The target is a SAM-dependent methyltransferase from Betaproteobacteria.

Target sequence: MKLSAVPGITAMQADLEGDEWPLAGRMFDGIIVTNYLWRPRLPDVLAMLAPGGVLIYETFMLGNEAYGKPSSPDFLLRPGELREVAQAAGLREIAFEEGYTASPKPAMRQAICAARE

Starting antibody Fv, with each chain numbered sequentially: VH: EVKLQESGPGLVAPSQSLSITCTVSGFSLTSYDVNWVRQPPGKGLEWLGMIYATGSTNYNSALKSRLSISKDNSKSQVFLKMNSLQTDDTARYYCARAYNSMWEEGILYWGQGTSVTVSS VL: DIELTQSPASLAVSLGQRATISCRASKSVFDDGFNQLFWYQQKPGQPPKLLIYLASNLESGVPDRFWGSGSGTDFTLNIHPVEEEDAATYYCQHYVDPRYTFGAGTKLEIK

Computed backbone of the complex, before any changes:
């Protein structure tokens, strides 16, 4: 199902690895990131979280190369990395998990839920 | 500029071991996976195996018992070793690199290949 | 293991006409939200050149007279109009099990 067909959703296609941050100047009360890691832009992603906002970030971590792509450390979180990133940005950690997941397919993943006070 | 260059023995006797070195430049072995592919004369391509940026390996199951892939990140070198050679292992051996991306996008960069003949 | 069967093994096509090359997988190559199917061109004495990734995406620098289609188990590479420089052997490849499995190839000749 395409998200653009769901009422209340506006879809935007953008290059998140380019020289220009496509969401510059925007602030959000909730940010959900899945299957994305570009360390040069992590500060920009976190900076968009408004006071009182909640971040959920989930993507692949070290060990995922045994199951498929991504397989490069450039796209694989180190153990505890999202925890470190959230702490460095001054966010309060609400929940954290990492490791093997069987569903929807075998993978190594890491996820954090954090809030800006 | 991304480059891969294979260096091998050329001629090897049956039952001996093959060692081929792939020297890379223009990218880091800590960020990219490297594949080995061979092509017998006049025949198609056969994937042999790969070494991930992390150092883990994955092998063609039909050849796994005879293959070993390793690397030295600091020397920018990837090594292929194959034991118990037979005449049907005669082929051109390539090392090759895919894109560094979240998804598989194909093998873009190939070495020129090195010819290996297995003959008594 | 998922095997790839290419057909025909060879074909001869007149300049300006359409060439169609088939690749059939023994099991679906749909994985991680993509058809994990790739097309390469190889001319004698050269390494393979990537043409199409993820079934239908054209690699940078490849002319748009090449295109890929299909899903699951049945895929095609099309060339229209065929030019003299297209004489080569074409390989499909999947990235499922085992990784980087190639078809046997299809030789295209210009008559």
């Amino acid at each position: 199902m395409k998200l653009s067909a769901v009422p209340g959703i506006t879809a935007m296609q953008a290059d998140l690895e380019g020289d220009e941050w496509p969401l510059a100047g925007r602030m959000f009360d909730g940010i959900i990131v899945t299957n994305y890691l570009w360390r040069p832009r992590l500060p920009d992603v976190l900076a968009m979280l408004a006071p009182g906002g909640v971040l959920i970030y989930e993507t692949f971590m070290l060990g995922n190369e045994a199951y498929g792509k991504p397989s490069s450390p450039d796209f694989l979180l180190r153990p505890g990395e999202l925890r470190e990133v959230a702490q460095a940005a001054g966010l309060r950690e609400i929940a954290f998990e990492e490791g093997y997941t069987a569903s929807p397919k075998p993978a190594m993943r890491q996820a954090i839920c954090a809030a800006r006070e | 500029e991304v480059k891969l260059q294979e260096s091998g023995p050329g001629l090897v006797a049956p039952s001996q071991s093959l060692s081929i070195t792939c020297t890379v430049s223009g990218f880091s072995l800590t960020s990219y996976d490297v594949n080995w592919v061979r092509q017998p004369p006049g025949k198609g391509l056969e994937w042999l195996g790969m070494i991930y940026a992390t150092g883990s390996t994955n092998y063609n199951s039909a050849l796994k018992s005879r293959l070993s892939i390793s690397k030295d990140n600091s020397k920018s070198q990837v090594f292929l070793k194959m034991n118990s050679l037979q005449t049907d292992d005669t082929a051109r051996y390539y090392c090759a690199r895919a894109y560094n991306s979240m998804w598989e996008e194909g093998i873009l960069y190939w070495g020129q290949g090195t010819s290996v003949t297995v003959s008594s | 293991d998922i095997e790839l069967t290419q057909s025909p093994a060879s074909l001869a096509v007149s300049l300006g006409q359409r060439a169609t090359i088939s690749c059939r997988a023994s099991k679906s190559v749909f994985d991680d939200g993509f058809n994990q199917l790739f097309w390469y061109q190889q001319k004698p004495g050269q390494p393979p050149k990537l043409l199409i990734y993820l079934a239908s995406n054209l690699e940078s620098g490849v002319p748009d007279r090449f295109w890929g289609s299909g899903s699951g188990t049945d895929f095609t590479l099309n060339i229209h109009p065929v030019e003299e420089e297209d004489a080569a052997t074409y390989y499909c490849q999947h990235y499922v099990d085992p990784r980087y499995t190639f078809g046997a190839g299809t030789k295209l000749e210009i008559k």

Every structure and effect on binding described here comes from computation rather than experiment.

## Variant 1: heavy 52 and 102

Heavy Y52N+M102F decreases predicted affinity relative to the starting design, which remains the parent. There, heavy Tyr52 lies against target Glu65 and Ser71 and hydrogen-bonds to the Glu65 backbone, while heavy Met102 nestles among target Asn35, Phe60, Pro70 and Phe75. The variant cannot be placed reliably; losing the tyrosine ring or replacing flexible methionine could be responsible.

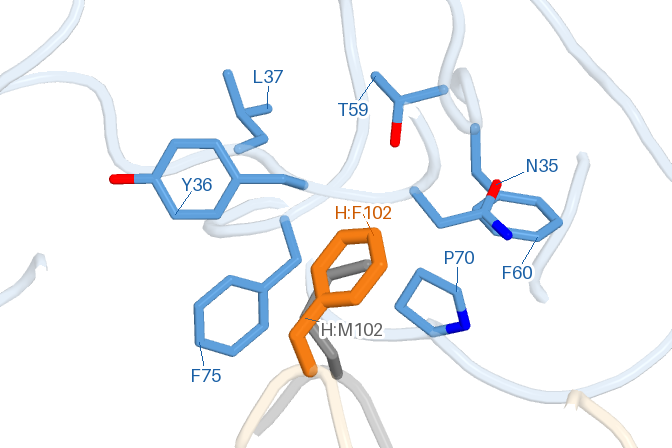
Heavy M102F near target Asn35, Phe60, Pro70 and Phe75, with the old side chain gray, the new one orange and target residues blue. Only one of the repeated predictions is pictured each time, with dashes for its possible hydrogen bonds; a bond that most other predictions lack is treated as absent in the text.

## Variant 2: heavy 54 and 102

Heavy T54R+M102I scores below the parent and is dropped. Heavy Thr54 hydrogen-bonds to target Glu65 and rests against Pro73. Arginine could complement that glutamate but may be too long, and branched isoleucine may fit methionine's site poorly. The uncertain pose settles neither possibility.

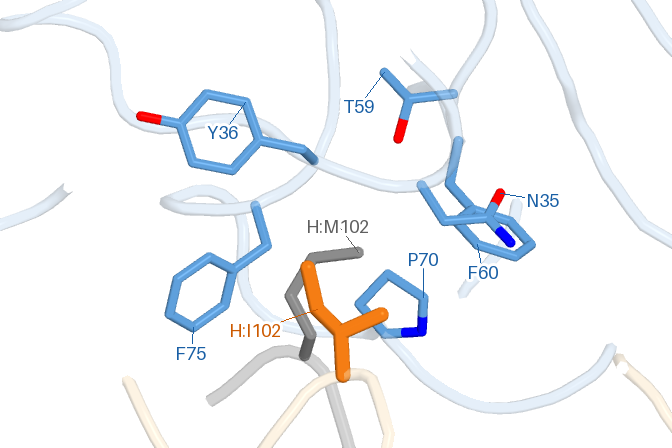
Heavy M102I near target Asn35, Phe60, Pro70 and Phe75.

## Variant 3: light 95

Light Y95E brings a predicted loss and is not kept. Light Tyr95 leans on target Lys69. Glutamate might pair with lysine, but no dependable pose emerges. Perhaps another acid is unwelcome where heavy Asp33 and Glu104 already engage that charge.

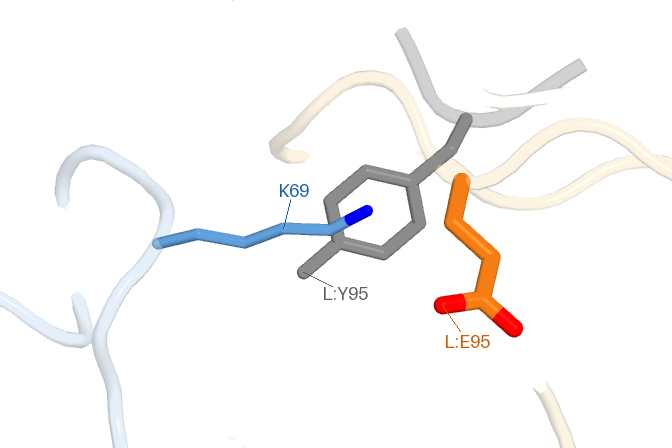
Light Y95E beside target Lys69.

## Variant 4: heavy 31 and 100

With heavy S31F+N100D, the modelled interaction gets weaker, so the parent stays. Heavy Ser31 and Asn100 both hydrogen-bond to target Ser72 and Asp74. Phenylalanine lacks serine's hydroxyl, and aspartate could repel target Asp74, though the variant's placement is too uncertain to confirm either cost.

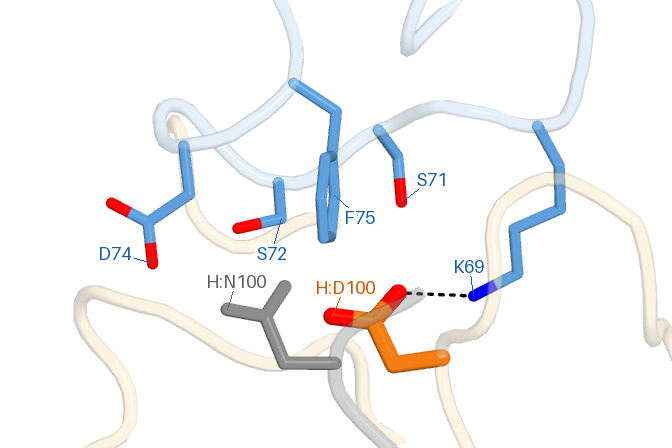
Heavy N100D near target Ser72, Asp74 and Phe75.

## Variant 5: heavy 103 and light 31

Heavy W103V + light D31P is predicted to bind worse and is set aside. Heavy Trp103 only grazes target Lys69, whereas light Asp31 forms a salt bridge with target Lys105. Proline cannot supply that charge and may distort the loop. The new contacts are unresolved, and valine may share responsibility.

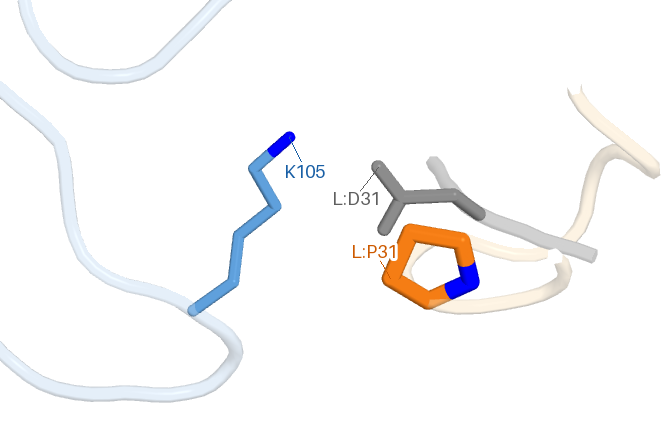
Light D31P beside target Lys105.

## Variant 6: light 31

Light D31L alone also lowers predicted affinity and is discarded. Leucine resembles aspartate in branching but cannot pair with target Lys105. Although the pose is unreliable, the result suggests that the charge matters.

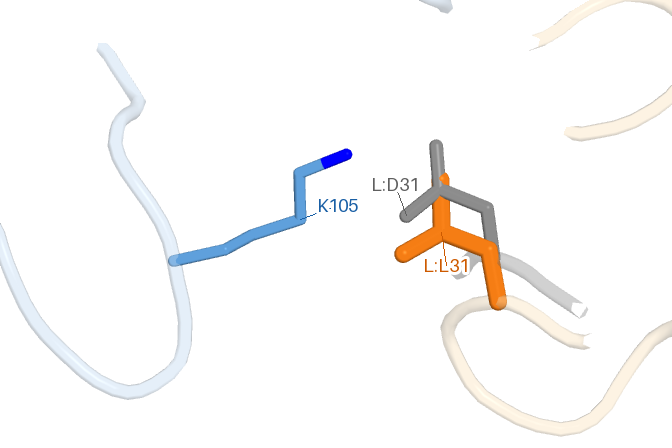
Light D31L beside target Lys105, with the variant overlaid on the parent's pose.

## Variant 7: light 98

Light P98N increases predicted affinity and becomes the parent. Light Pro98 has no lasting target contact. Asparagine hydrogen-bonds to the backbone of target Glu65 and Ala66 and lies against Tyr67. These additions apparently outweigh the loss of light Arg99's bond to the target Tyr67 backbone: a small amide suits exposed main chain.

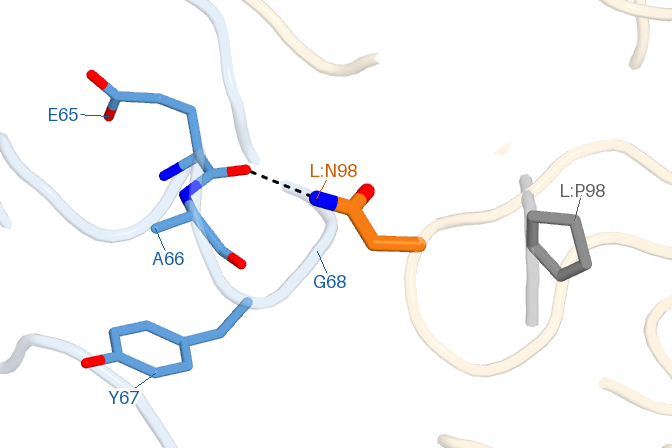
Light P98N near target Glu65, Ala66 and Tyr67, with the old binder overlaid on the new pose.

## Variant 8: heavy 52 and 106

Heavy Y52F+G106Y gives a predicted gain and is carried forward. Heavy Phe52 keeps the ring against target Glu65 and Ser71 but gives up the backbone hydrogen bond. Neither residue at heavy 106 touches the target consistently.

Elsewhere, heavy Met102 reaches target Tyr36, and heavy Glu105 meets target Lys69 and hydrogen-bonds to Ser71. Heavy Asp33 loses its salt bridge to target Lys69, and heavy Asn100 its bonds to target Ser72 and Asp74. A resettled CDR-H3 may explain the gain, but neither substitution can be credited alone.

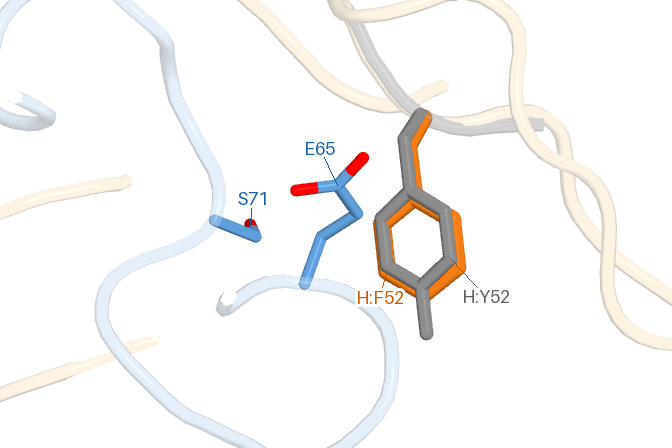
Heavy Y52F beside target Glu65 and Ser71.

## Variant 9: heavy 100

Heavy N100F scores far below the parent and is dropped. Heavy Asn100 now only brushes target Ser71, Ser72 and Phe75, so lost contacts explain little. The variant has no trustworthy pose; a bulky nonpolar ring may fit badly beside these serines.

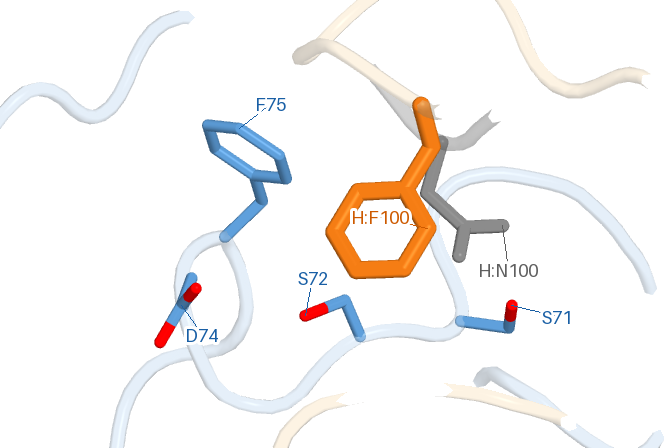
Heavy N100F near target Ser71, Ser72 and Phe75.

## Variant 10: light 32 and 98

Light D32R+N98K causes a large predicted loss, leaving the parent in place. Light Asp32 now forms salt bridges with target Lys69 and Lys105, while light Asn98 bonds to the target Glu65 backbone. The new arrangement is uncertain, but adding positive charges near these lysines plausibly turns attraction into repulsion.

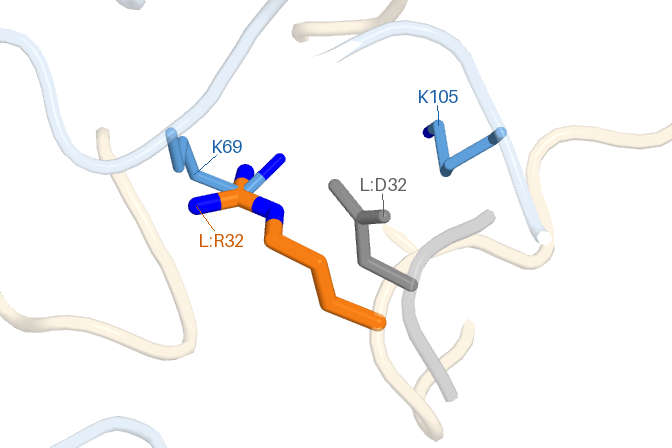
Light D32R near target Lys69 and Lys105, with the variant overlaid on the parent's pose.

## Variant 11: light 32

Predicted affinity falls sharply with light D32N, which is not kept. Asparagine preserves aspartate's size and can hydrogen-bond, yet no reliable pose results. This points to the negative charge as what target Lys69 and Lys105 favor.

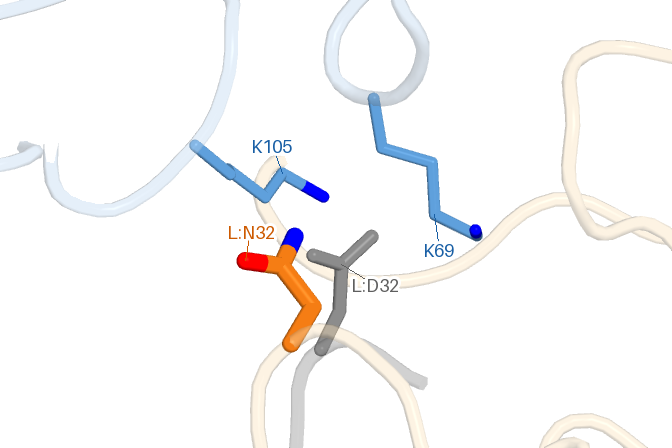
Light D32N near target Lys69 and Lys105.

## Variant 12: heavy 52 and light 32

Heavy F52Y + light D32N is predicted to bind much worse and is discarded. Restoring the hydroxyl near target Glu65 does not offset removing the acid beside the target lysines, and the pose is again unresolved. Since light D32N alone is so costly, this says little about tyrosine.

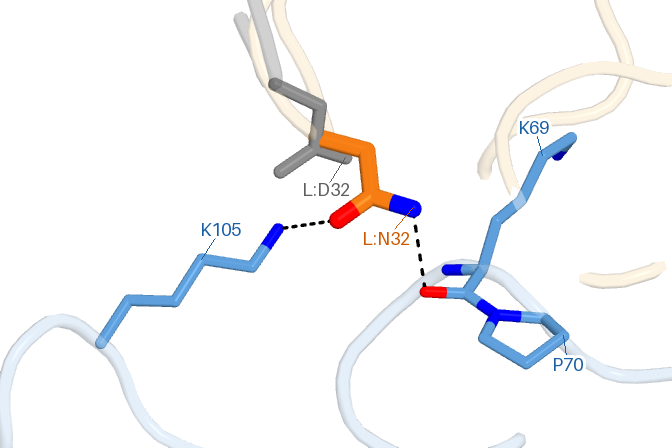
Light D32N near target Lys69, Pro70 and Lys105.

## Variant 13: heavy 52 and light 98

The modelled interaction gets much weaker with heavy F52Q + light N98D, so the parent stands. Glutamine removes the ring lying against target Glu65 and Ser71. Aspartate removes the side-chain donor available to the target Glu65 backbone and brings negative charge near that acid. Either could matter, and the variant's contacts are uncertain.

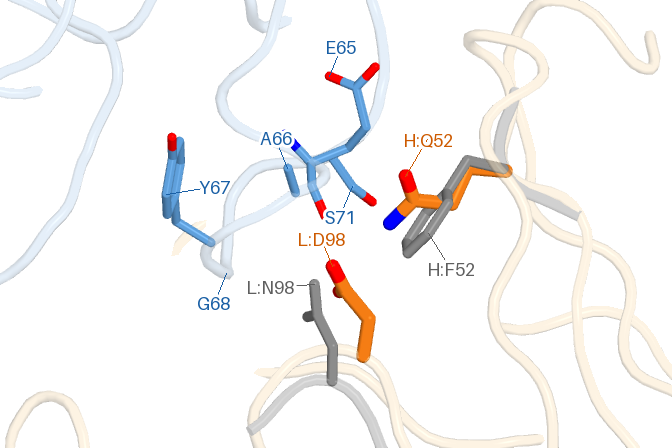
Light N98D and heavy F52Q near target Glu65, Ala66 and Ser71, with the variant overlaid on the parent's pose.

## Variant 14: heavy 101

Heavy S101R decreases predicted affinity and is dropped. Heavy Ser101 skims target Pro70 and Phe75, while arginine presses against Phe75. Heavy Trp103 also gains contact with target Asn35 and Phe60, and light Tyr95 with target Lys69. These added contacts do not explain the loss; accommodating a large charged group may be costly.

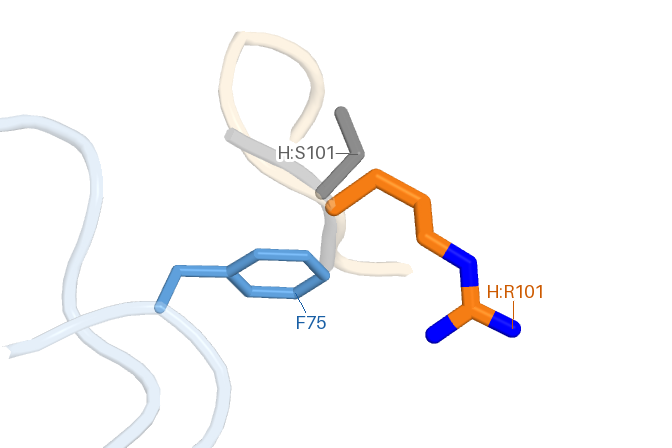
Heavy S101R beside target Phe75.

## Variant 15: heavy 52

Heavy F52W scores far below the parent and is not retained. Tryptophan touches the same target residues, Glu65 and Ser71, and light Tyr95 gains contact with target Lys69. The contacts reveal no cause, though the larger ring may strain the fit.

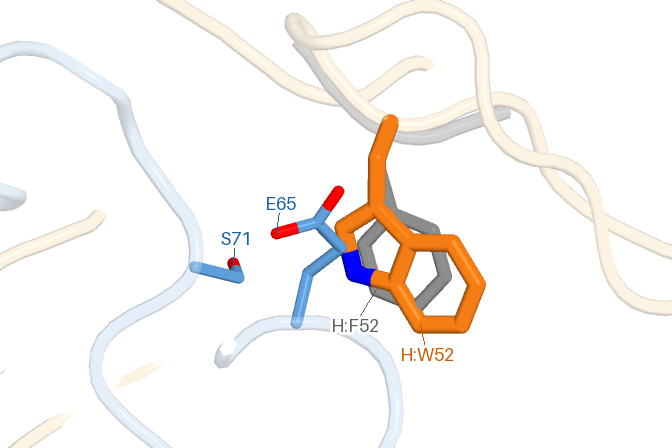
Heavy F52W beside target Glu65 and Ser71.

## Variant 16: heavy 100 and light 95

Heavy N100Q + light Y95S is predicted to bind better and becomes the parent. Both positions previously made only glancing contact. The longer heavy Gln100 now hydrogen-bonds to target Ser71, and the smaller light Ser95 bonds to target Lys69 through both backbone and side chain.

Heavy Trp103 and Glu105 gain bonds to the backbone of target Asn35 and Ser71, respectively, and light Asp32 meets target Gly68. Heavy Met102 leaves target Pro70, and light Asp32 loses its salt bridge to target Lys69. Better-placed polar groups probably outweigh these losses, though each substitution's share is unknown.

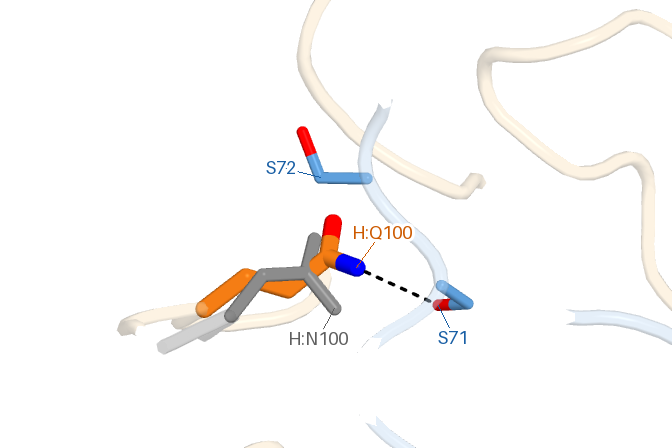
Heavy N100Q beside target Ser71 and Ser72.

## Variant 17: heavy 56 and light 34

Heavy S56L + light F34D leaves predicted affinity essentially unchanged, and the parent is retained. Heavy Ser56 hydrogen-bonds to target Glu65, whereas leucine rests against Glu65 and Ala66, possibly an even trade. Light 34 makes no persistent target contact in either form.

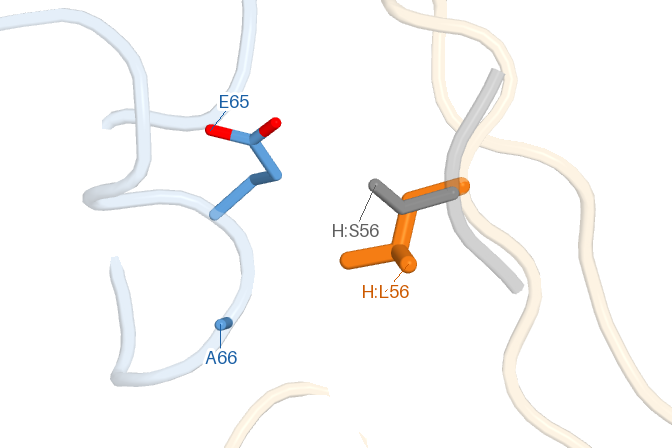
Heavy S56L beside target Glu65 and Ala66.

## The resulting design

Variant 16 is the best overall, with a confidently modelled interface and predicted affinity far above the start. It carries heavy Y52F+N100Q+G106Y and light Y95S+P98N.

Final sequence: VH: EVKLQESGPGLVAPSQSLSITCTVSGFSLTSYDVNWVRQPPGKGLEWLGMIFATGSTNYNSALKSRLSISKDNSKSQVFLKMNSLQTDDTARYYCARAYQSMWEEYILYWGQGTSVTVSS VL: DIELTQSPASLAVSLGQRATISCRASKSVFDDGFNQLFWYQQKPGQPPKLLIYLASNLESGVPDRFWGSGSGTDFTLNIHPVEEEDAATYYCQHSVDNRYTFGAGTKLEIK

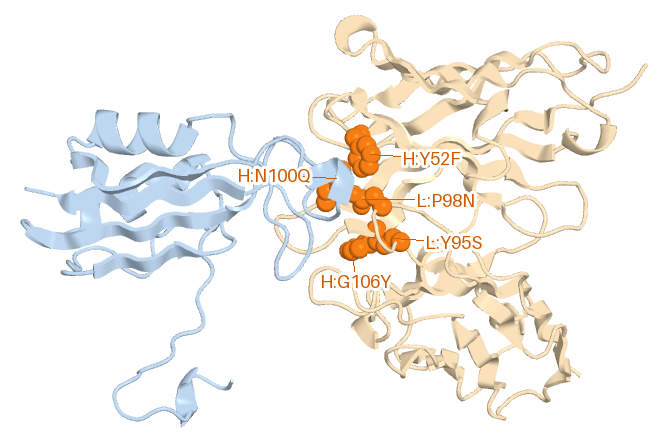
The whole final complex, with the target pale blue, the binder pale orange and side chains that differ from the start as orange spheres.

The predictions favor acids at light 31 and 32, facing target Lys105, which light Asp97 also engages. Along target Glu65 to Asp74, they favor well-placed hydrogen-bonding groups: light Asn98 at the backbone, light Ser95 at Lys69, heavy Gln100 and Glu105 at Ser71, heavy Thr54 at Glu65 and heavy Ser31 at Asp74. Heavy 52 appears to suit a single aromatic ring. Flexible heavy Met102 lies against target Asn35, Tyr36, Leu37 and Phe75, with heavy Trp103 alongside, although neither is tested alone.

The predictions argue against removing the acids at light 31 and 32, adding one at light 95, or placing phenylalanine at heavy 100, arginine at heavy 101 or tryptophan at heavy 52.